The target was a bacterial putative pterin-4-alpha-carbinolamine dehydratase.

Target sequence: MEKLSVTEIETKLKTLDSWEYIDGAIETSLEFGNFKEAFATMTRIAFECELQGHHPDWSNVYKSLNIRLNTHDAGGVTEKDFKLAKAIENIVFGE

Starting minibinder sequence: GESVAEEIERKYARTGIEFSDEELADFREVIEDHADELDYARYEARRRGDARTKRRFKRAVIRFNTKVIRMLRRHGLSRYRDRLFDAIALR

Backbone model:
């Protein structure tokens, strides 16, 4: 799995709603209405991470969730990161 | 009645947070970009009251919040995140 160029990353980010390229990772920051909504969403995301075999660097404080994705073995952002980011968007923003 | 944009502006004014002209313009742009979606989704959630329309409204709010967080970060204003969102929370 090879890391994507910055140009490739910026192009792929246009297909996502909430992600930015920051410091070698793609990142999203989410603010939920309360802690229960944040935790429930994290649980749904965790199941997807297990399905894909790919896991974020993420942090949760109360109703705020920050998610960073890169592929450590590749030293950067790969297609795996975008596949997971799209699934996360579907979980958070999808119907 | 009061639009989502008017409500957010009013609630922001009560926070005591003083954005520069550039910061405020960017904040208002985020509001304008999401106002119609938020107004419509809130109206539908209140009218129907079912789980699907309520979920759509909550998701629209999260999408709006994400863009505000990005604006705050770009301007080095992340310290205001909690204070701002506590004030401008939409129901």
């Amino acid at each position: 799995m090879e890391k994507l160029s910055v140009t490739e990353i910026e192009t792929k980010l246009k297909t996502l709603d909430s992600w930015e390229y920051i410091d070698g990772a793609i990142e999203t920051s989410l603010e939920f209405g309360n802690f229960k909504e944040a935790f429930a969403t994290m649980t749904r995301i965790a199941f997807e991470c297990e399905l894909q075999g790919h896991h974020p660097d993420w942090s949760n404080v109360y109703k705020s969730l920050n998610i960073r994705l890169n592929t450590h073995d590749a030293g950067g952002v790969t297609e795996k990161d975008f596949k997971l980011a799209k699934a996360i968007e579907n979980i958070v923003f999808g119907e | 009645g009061e639009s989502v944009a008017e409500e957010i502006e009013r609630k922001y004014a009560r926070t005591g947070i003083e954005f520069s002209d550039e910061e405020l313009a960017d904040f208002r742009e985020v509001i304008e970009d999401h106002a119609d979606e938020l107004d419509y989704a809130r109206y539908e959630a209140r009218r129907r009251g079912d789980a699907r329309t309520k979920r759509r409204f909550k998701r629209a709010v999260i999408r709006f919040n994400t863009k505000v967080i990005r604006m705050l970060r770009r301007h080095g204003l992340s310290r205001y995140r909690d204070r701002l969102f506590d004030a401008i929370a939409l129901r």

All structures and binding effects described here were predicted computationally, and experiments might show something different.

## Mutant 1: Arg63Met

The first swap, Arg63Met, lay in helix 3 of the binder, where the arginine rested against Phe93 of the target. Predicted affinity increased, and the mutant became the working design. Methionine kept the Phe93 contact and also reached the target's Asp17. Its flexible, nonpolar side chain probably fitted the space between these residues better than a charged one.

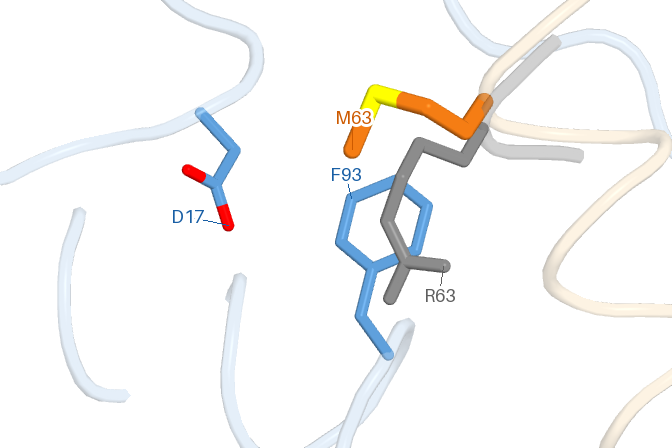
Arg63Met beside target Asp17 and Phe93, with the old side chain in gray, the new one in orange and target residues in blue. Dashes in these pictures mark polar contacts in a single prediction; only those that persist from model to model count as bonds in the text.

## Mutant 2: Arg59Met

Arg59Met replaced a helix 3 arginine that touched target Val92, Phe93 and Gly94 and hydrogen-bonded to the backbone there, but lay near the like charge of target Arg44. Predicted binding was essentially unchanged, and the swap was not kept. Methionine touched only Phe93, while the binder's Arg55 took over both the Gly94 hydrogen bond and the proximity to Arg44, which may explain the even balance.

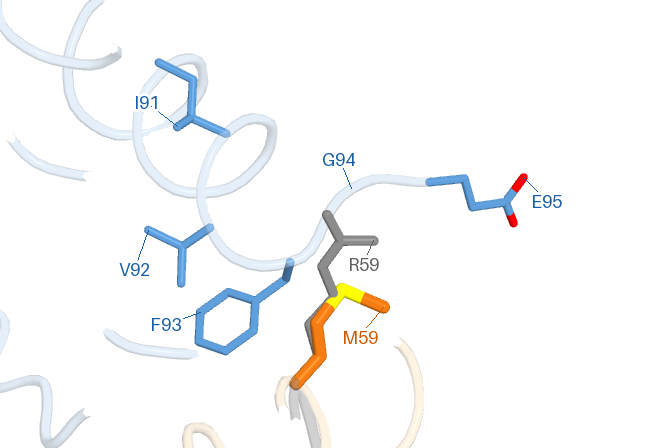
Arg59Met alongside the target segment from Ile91 to Glu95.

## Mutant 3: Ile62Leu

Binder Ile62, also in helix 3, sat against a hydrophobic patch formed by target Leu30, Phe32, Val92 and Phe93. The predicted effect of Ile62Leu was neutral, so isoleucine stayed. Leucine traded Leu30 for target Glu31 and retained the other contacts, suggesting that the patch accepted different branching in a side chain of the same size and character.

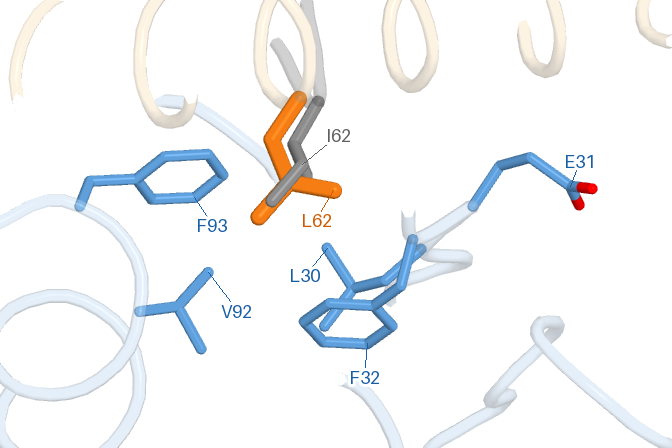
Ile62Leu among target Leu30, Glu31, Phe32, Val92 and Phe93.

## Mutant 4: Ile69Gln

Further along helix 3, Ile69Gln altered a residue that leaned on Ser29 in a target strand. The modelled interface deteriorated, and the swap was discarded. Glutamine still touched Ser29, but contacts changed elsewhere. Among these changes, binder Arg81 lost its salt bridge to target Glu31, and binder Ile62 parted from target Leu30. Isoleucine may therefore have helped to seat the surrounding interface.

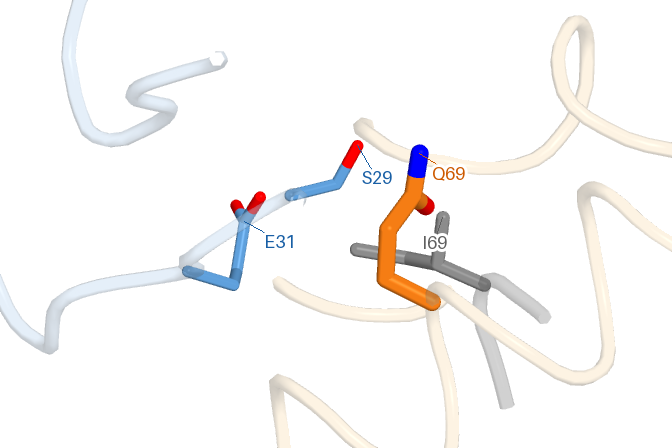
Ile69Gln with target Ser29 and Glu31.

## Mutant 5: Ile62Asn

Ile62Asn put a small amide in place of the binder isoleucine that contacted target Leu30, Phe32, Val92 and Phe93. This swap was predicted to diminish binding greatly and was rejected. The binder could no longer be placed reliably on the target. A likely reason is that asparagine would have to shed water against this nonpolar patch while gaining little in return.

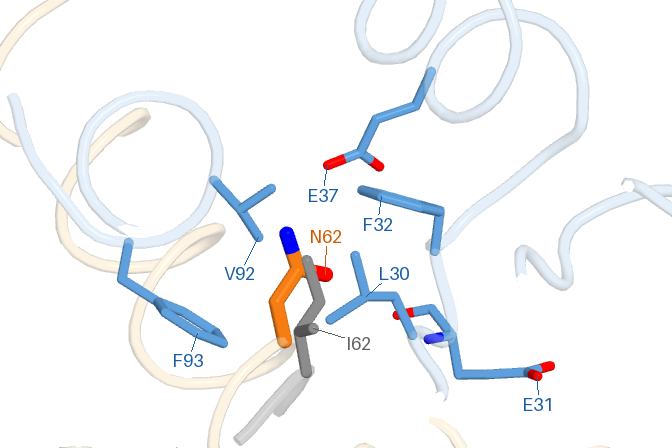
Ile62Asn with nearby target residues, including Leu30, Phe32, Val92 and Phe93.

## Mutant 6: Arg81Lys

In helix 4 of the binder, Arg81Lys changed a residue that formed a salt bridge with target Glu31 and a hydrogen bond with target Ser64. The modelled interface improved, and lysine joined Met63 in the working design. Both interactions persisted, while binder Asp82 came near the like charge of Glu31. These contacts did not explain the gain, although the compact ammonium group may have suited the site better than the broad guanidinium.

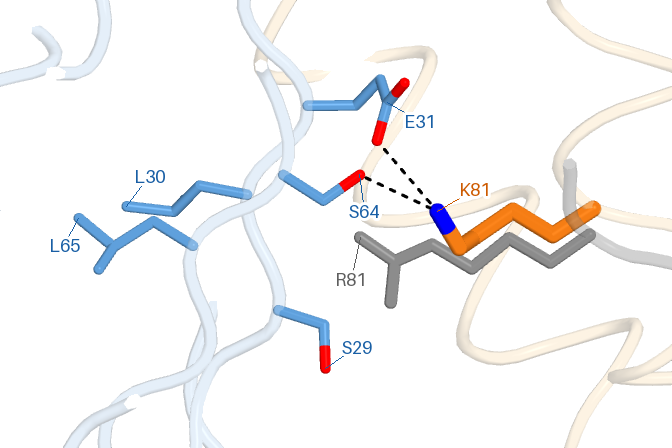
Arg81Lys near target Ser29, Leu30, Glu31, Ser64 and Leu65.

## Mutant 7: Ile62Trp

In the updated working design, binder Ile62 touched target Leu30, Phe32 and Phe93, and Ile62Trp introduced an indole ring there. Predicted affinity decreased sharply, so isoleucine was retained. Tryptophan left Phe32, spread to target residues including Ser18 and Glu89, and hydrogen-bonded to target Thr28 and the Ser29 backbone. The binder shifted, separating its Lys58 from target Glu37 and its Met63 from Phe93. The ring was apparently too bulky to fit without displacing its neighbours.

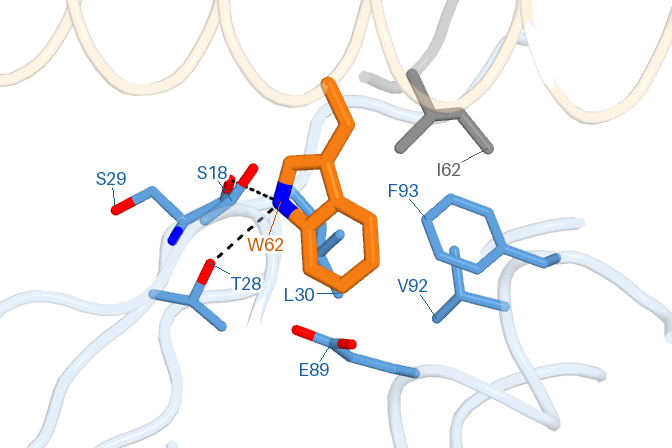
Ile62Trp amid target Ser18, Thr28, Ser29, Leu30, Glu89, Val92 and Phe93.

## Mutant 8: Arg59Lys

Arg59Lys exchanged basic residues in helix 3, where arginine now touched target Phe93 and Glu95 and hydrogen-bonded to the backbone of Phe93 and Gly94. Predicted affinity held steady, and the working design was left alone. Lysine lay against target Val92 and Phe93 and kept the Gly94 bond, so it seemed able to do much the same job.

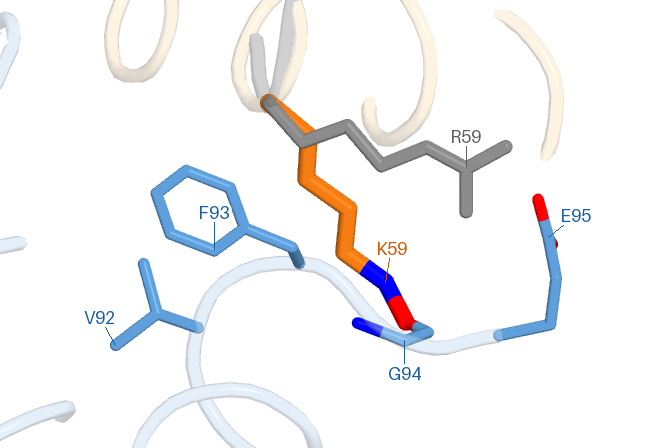
Arg59Lys beside target Val92, Phe93, Gly94 and Glu95.

## Mutant 9: Lys81Thr

Lys81Thr replaced the helix 4 lysine that paired with target Glu31 and hydrogen-bonded to target Ser64. The predicted effect was negative, and the swap was dropped. Threonine made no lasting contact with the target, presumably because it was too short to reach either partner and had no charge to attract the glutamate.

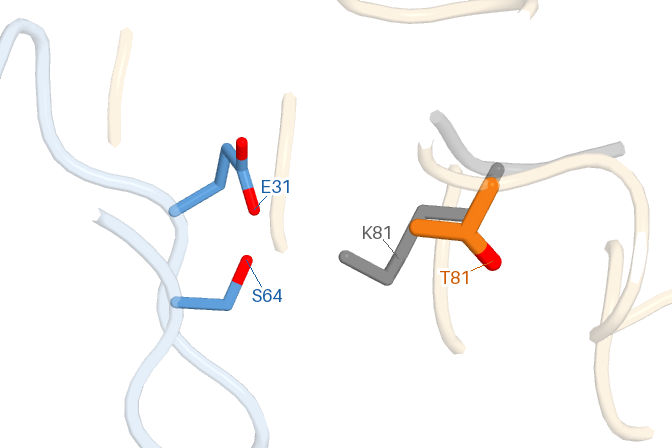
Lys81Thr with target Glu31 and Ser64.

## Mutant 10: Arg52Tyr

Arg52Tyr involved a helix 3 residue that only grazed target Glu95. The swap was expected neither to help nor to hurt, and it was not carried forward. Tyrosine rested on Glu95 and formed a hydrogen bond with it. Contacts with the very end of the target chain, which is probably exposed and mobile, may have been worth little.

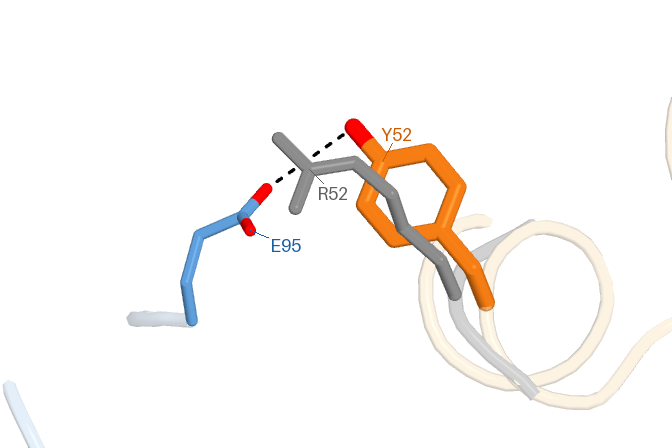
Arg52Tyr next to target Glu95.

## Mutant 11: Ile62His

With Ile62His, an imidazole took the place of the binder side chain lying on target Leu30, Phe32 and Phe93. The modelled interface deteriorated severely, and the mutant was set aside. No dependable binding arrangement emerged. Together with the earlier swaps at this position, the result suggested that the patch needed a side chain that was both nonpolar and moderate in size.

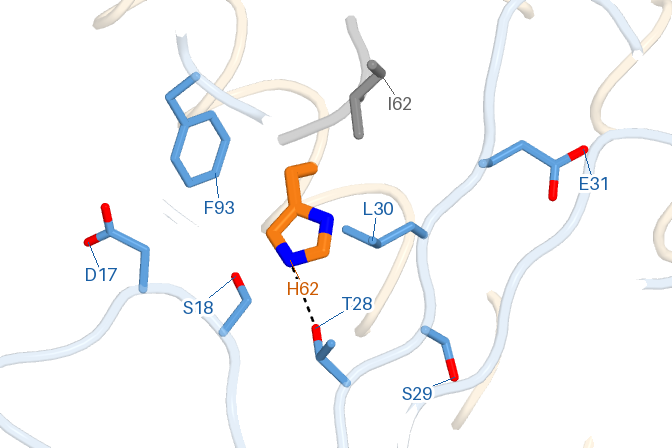
Ile62His near target Asp17, Ser18, Thr28 to Glu31, and Phe93.

## Mutant 12: Lys81Gln

Lys81Gln placed a neutral amide in helix 4, where lysine engaged target Glu31 and Ser64. It was predicted to diminish binding, so lysine remained. Glutamine reached Glu31, but offered a hydrogen bond in place of the salt bridge and lost Ser64. Polarity alone appeared insufficient to replace a long, positively charged side chain.

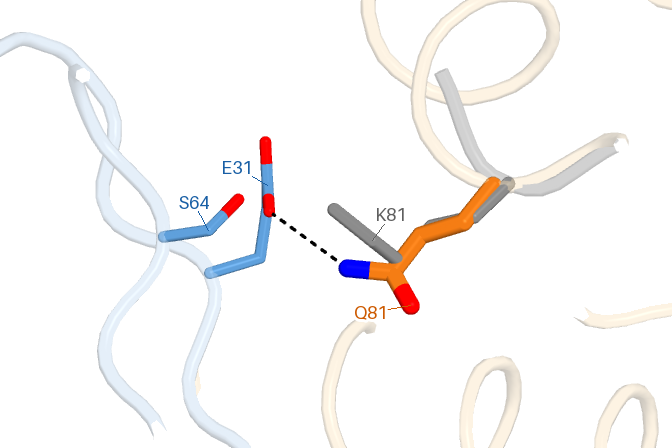
Lys81Gln facing target Glu31 and Ser64.

## Mutant 13: Thr66Val

Thr66Val exchanged a hydroxyl for a methyl group in helix 3, where threonine touched target Ser18 and hydrogen-bonded to the backbone of target Ser29. The swap was predicted to boost binding and entered the working design alongside Met63 and Lys81. Valine kept the Ser18 contact and gave up the hydrogen bond. That particular bond may not have repaid the cost of removing water from the hydroxyl, though the contacts alone did not account for the gain.

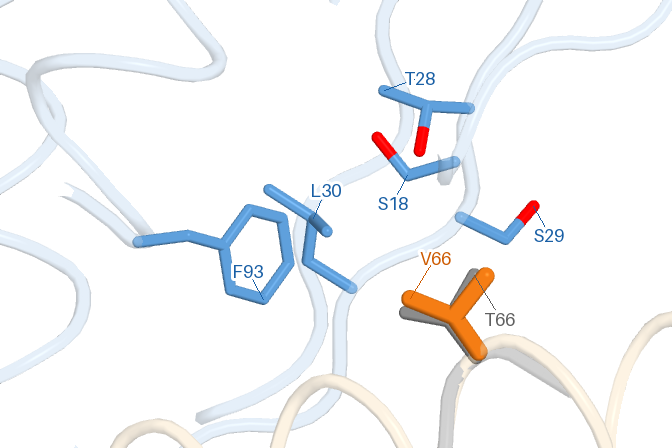
Thr66Val among target Ser18, Thr28, Ser29, Leu30 and Phe93.

## Mutant 14: Lys81Tyr

Lys81Tyr substituted an aromatic ring for the binder lysine that linked target Glu31 and Ser64. The predicted effect was strongly negative, and the working design stood. Tyrosine found no stable partner on the target. It lacked the positive charge, and its rigid ring probably could not follow the path that lysine took to these residues.

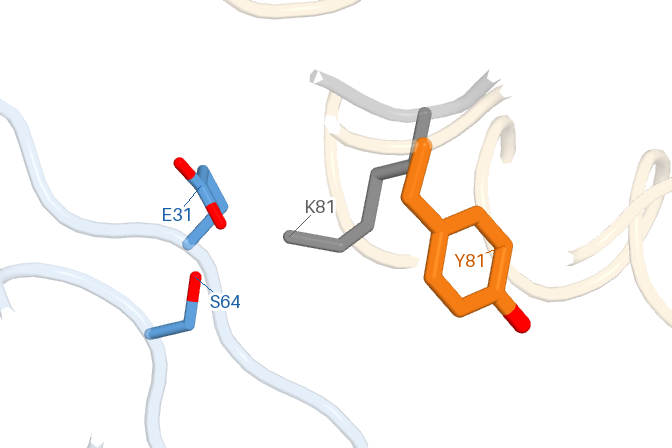
Lys81Tyr shown with target Glu31 and Ser64.

## Mutant 15: Val66Asn

Val66Asn returned a polar group to the helix 3 position where valine contacted target Ser18. Predicted affinity stayed about level, and valine was kept. Asparagine still touched Ser18 and hydrogen-bonded to target Thr28 and the backbone of Ser18 and Ser29, while binder Ile62 regained target Leu30. The site thus seemed to accept either a small nonpolar residue or a polar one whose hydrogen bonding was well satisfied.

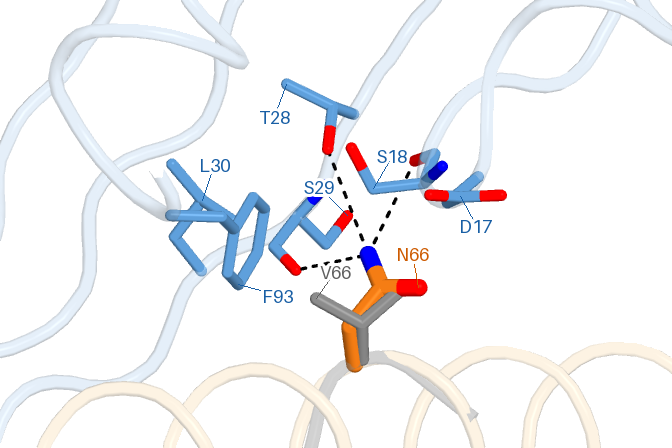
Val66Asn with target Asp17, Ser18, Thr28, Ser29, Leu30 and Phe93.

## Mutant 16: Lys81Arg

Lys81Arg restored the original helix 4 residue in place of the lysine bonded to target Glu31 and Ser64. The reversal was expected to hurt binding and was not adopted. Arginine kept both interactions and added a hydrogen bond to the backbone of target Leu30, while binder Arg74 gained a salt bridge with target Glu20. The contacts again left the preference for lysine unexplained, but it had now appeared with both threonine and valine at position 66.

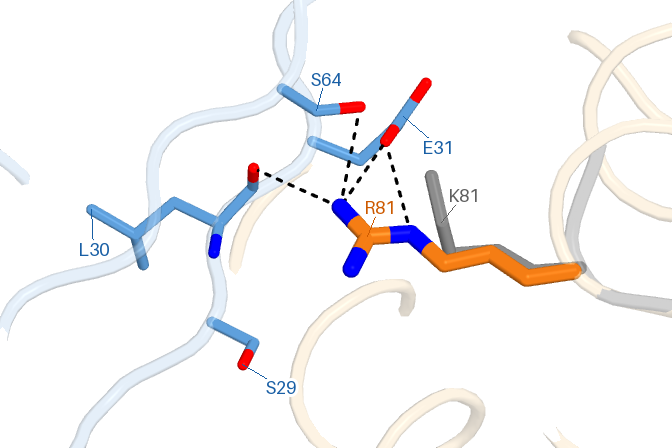
Lys81Arg beside target Ser29, Leu30, Glu31 and Ser64.

## Mutant 17: Met63Gln

Met63Gln placed an amide of similar length where the helix 3 methionine lay against target Asp17 and Phe93. Predicted affinity decreased markedly, and methionine was retained. Like the original arginine, glutamine touched Phe93 but not Asp17. This supported a preference for a nonpolar side chain spanning both, although the lost contact did not obviously explain so large a drop.

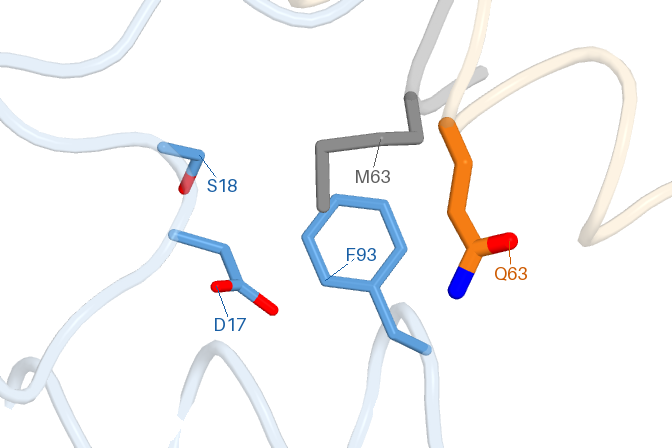
Met63Gln near target Asp17, Ser18 and Phe93.

## The resulting design and the target's preferences

The best design overall was mutant 13, which carried Arg63Met/Thr66Val/Arg81Lys. Its predicted binding was far better than that of the starting design, and its interface was modelled with confidence.

Final sequence: GESVAEEIERKYARTGIEFSDEELADFREVIEDHADELDYARYEARRRGDARTKRRFKRAVIMFNVKVIRMLRRHGLSRYKDRLFDAIALR

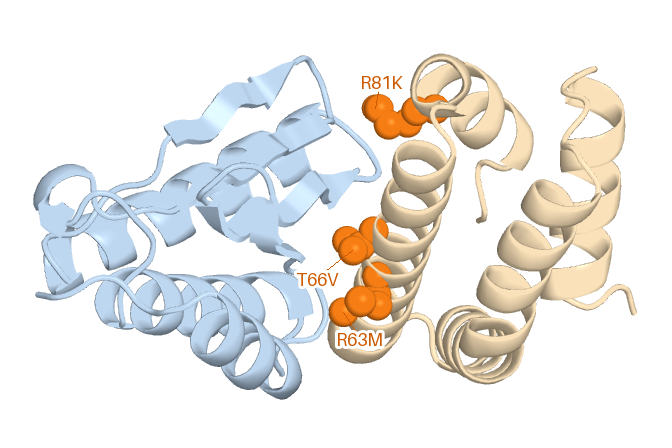
The final complex, with the target in pale blue, the binder in pale orange and the Arg63Met/Thr66Val/Arg81Lys side chains as orange spheres.

The predictions favored a binder whose helix 3 presented a nonpolar core to the target surface around Phe32 and Phe93. Binder position 62 called for a medium aliphatic residue, isoleucine or leucine, and position 63 did best with methionine. Valine or asparagine served at position 66, opposite target Ser18, and isoleucine was preferred to glutamine at position 69. In helix 4, lysine was the best residue tried at position 81, where it reached target Glu31 and Ser64.

Polar contacts surrounded this core in the model: binder Lys58 paired with target Glu37, Arg70 with target Glu20, and Arg73 with target Glu20 and Glu27, while binder Asn65 and Lys67 hydrogen-bonded to the target backbone. These residues were never swapped, so their individual importance remained untested. Binder positions 52 and 59 tolerated the swaps tried without benefiting from them. The predictions argued against polar or bulky residues at position 62, glutamine or arginine at 63 and uncharged residues at 81, and against choosing a side chain simply because it made more contacts.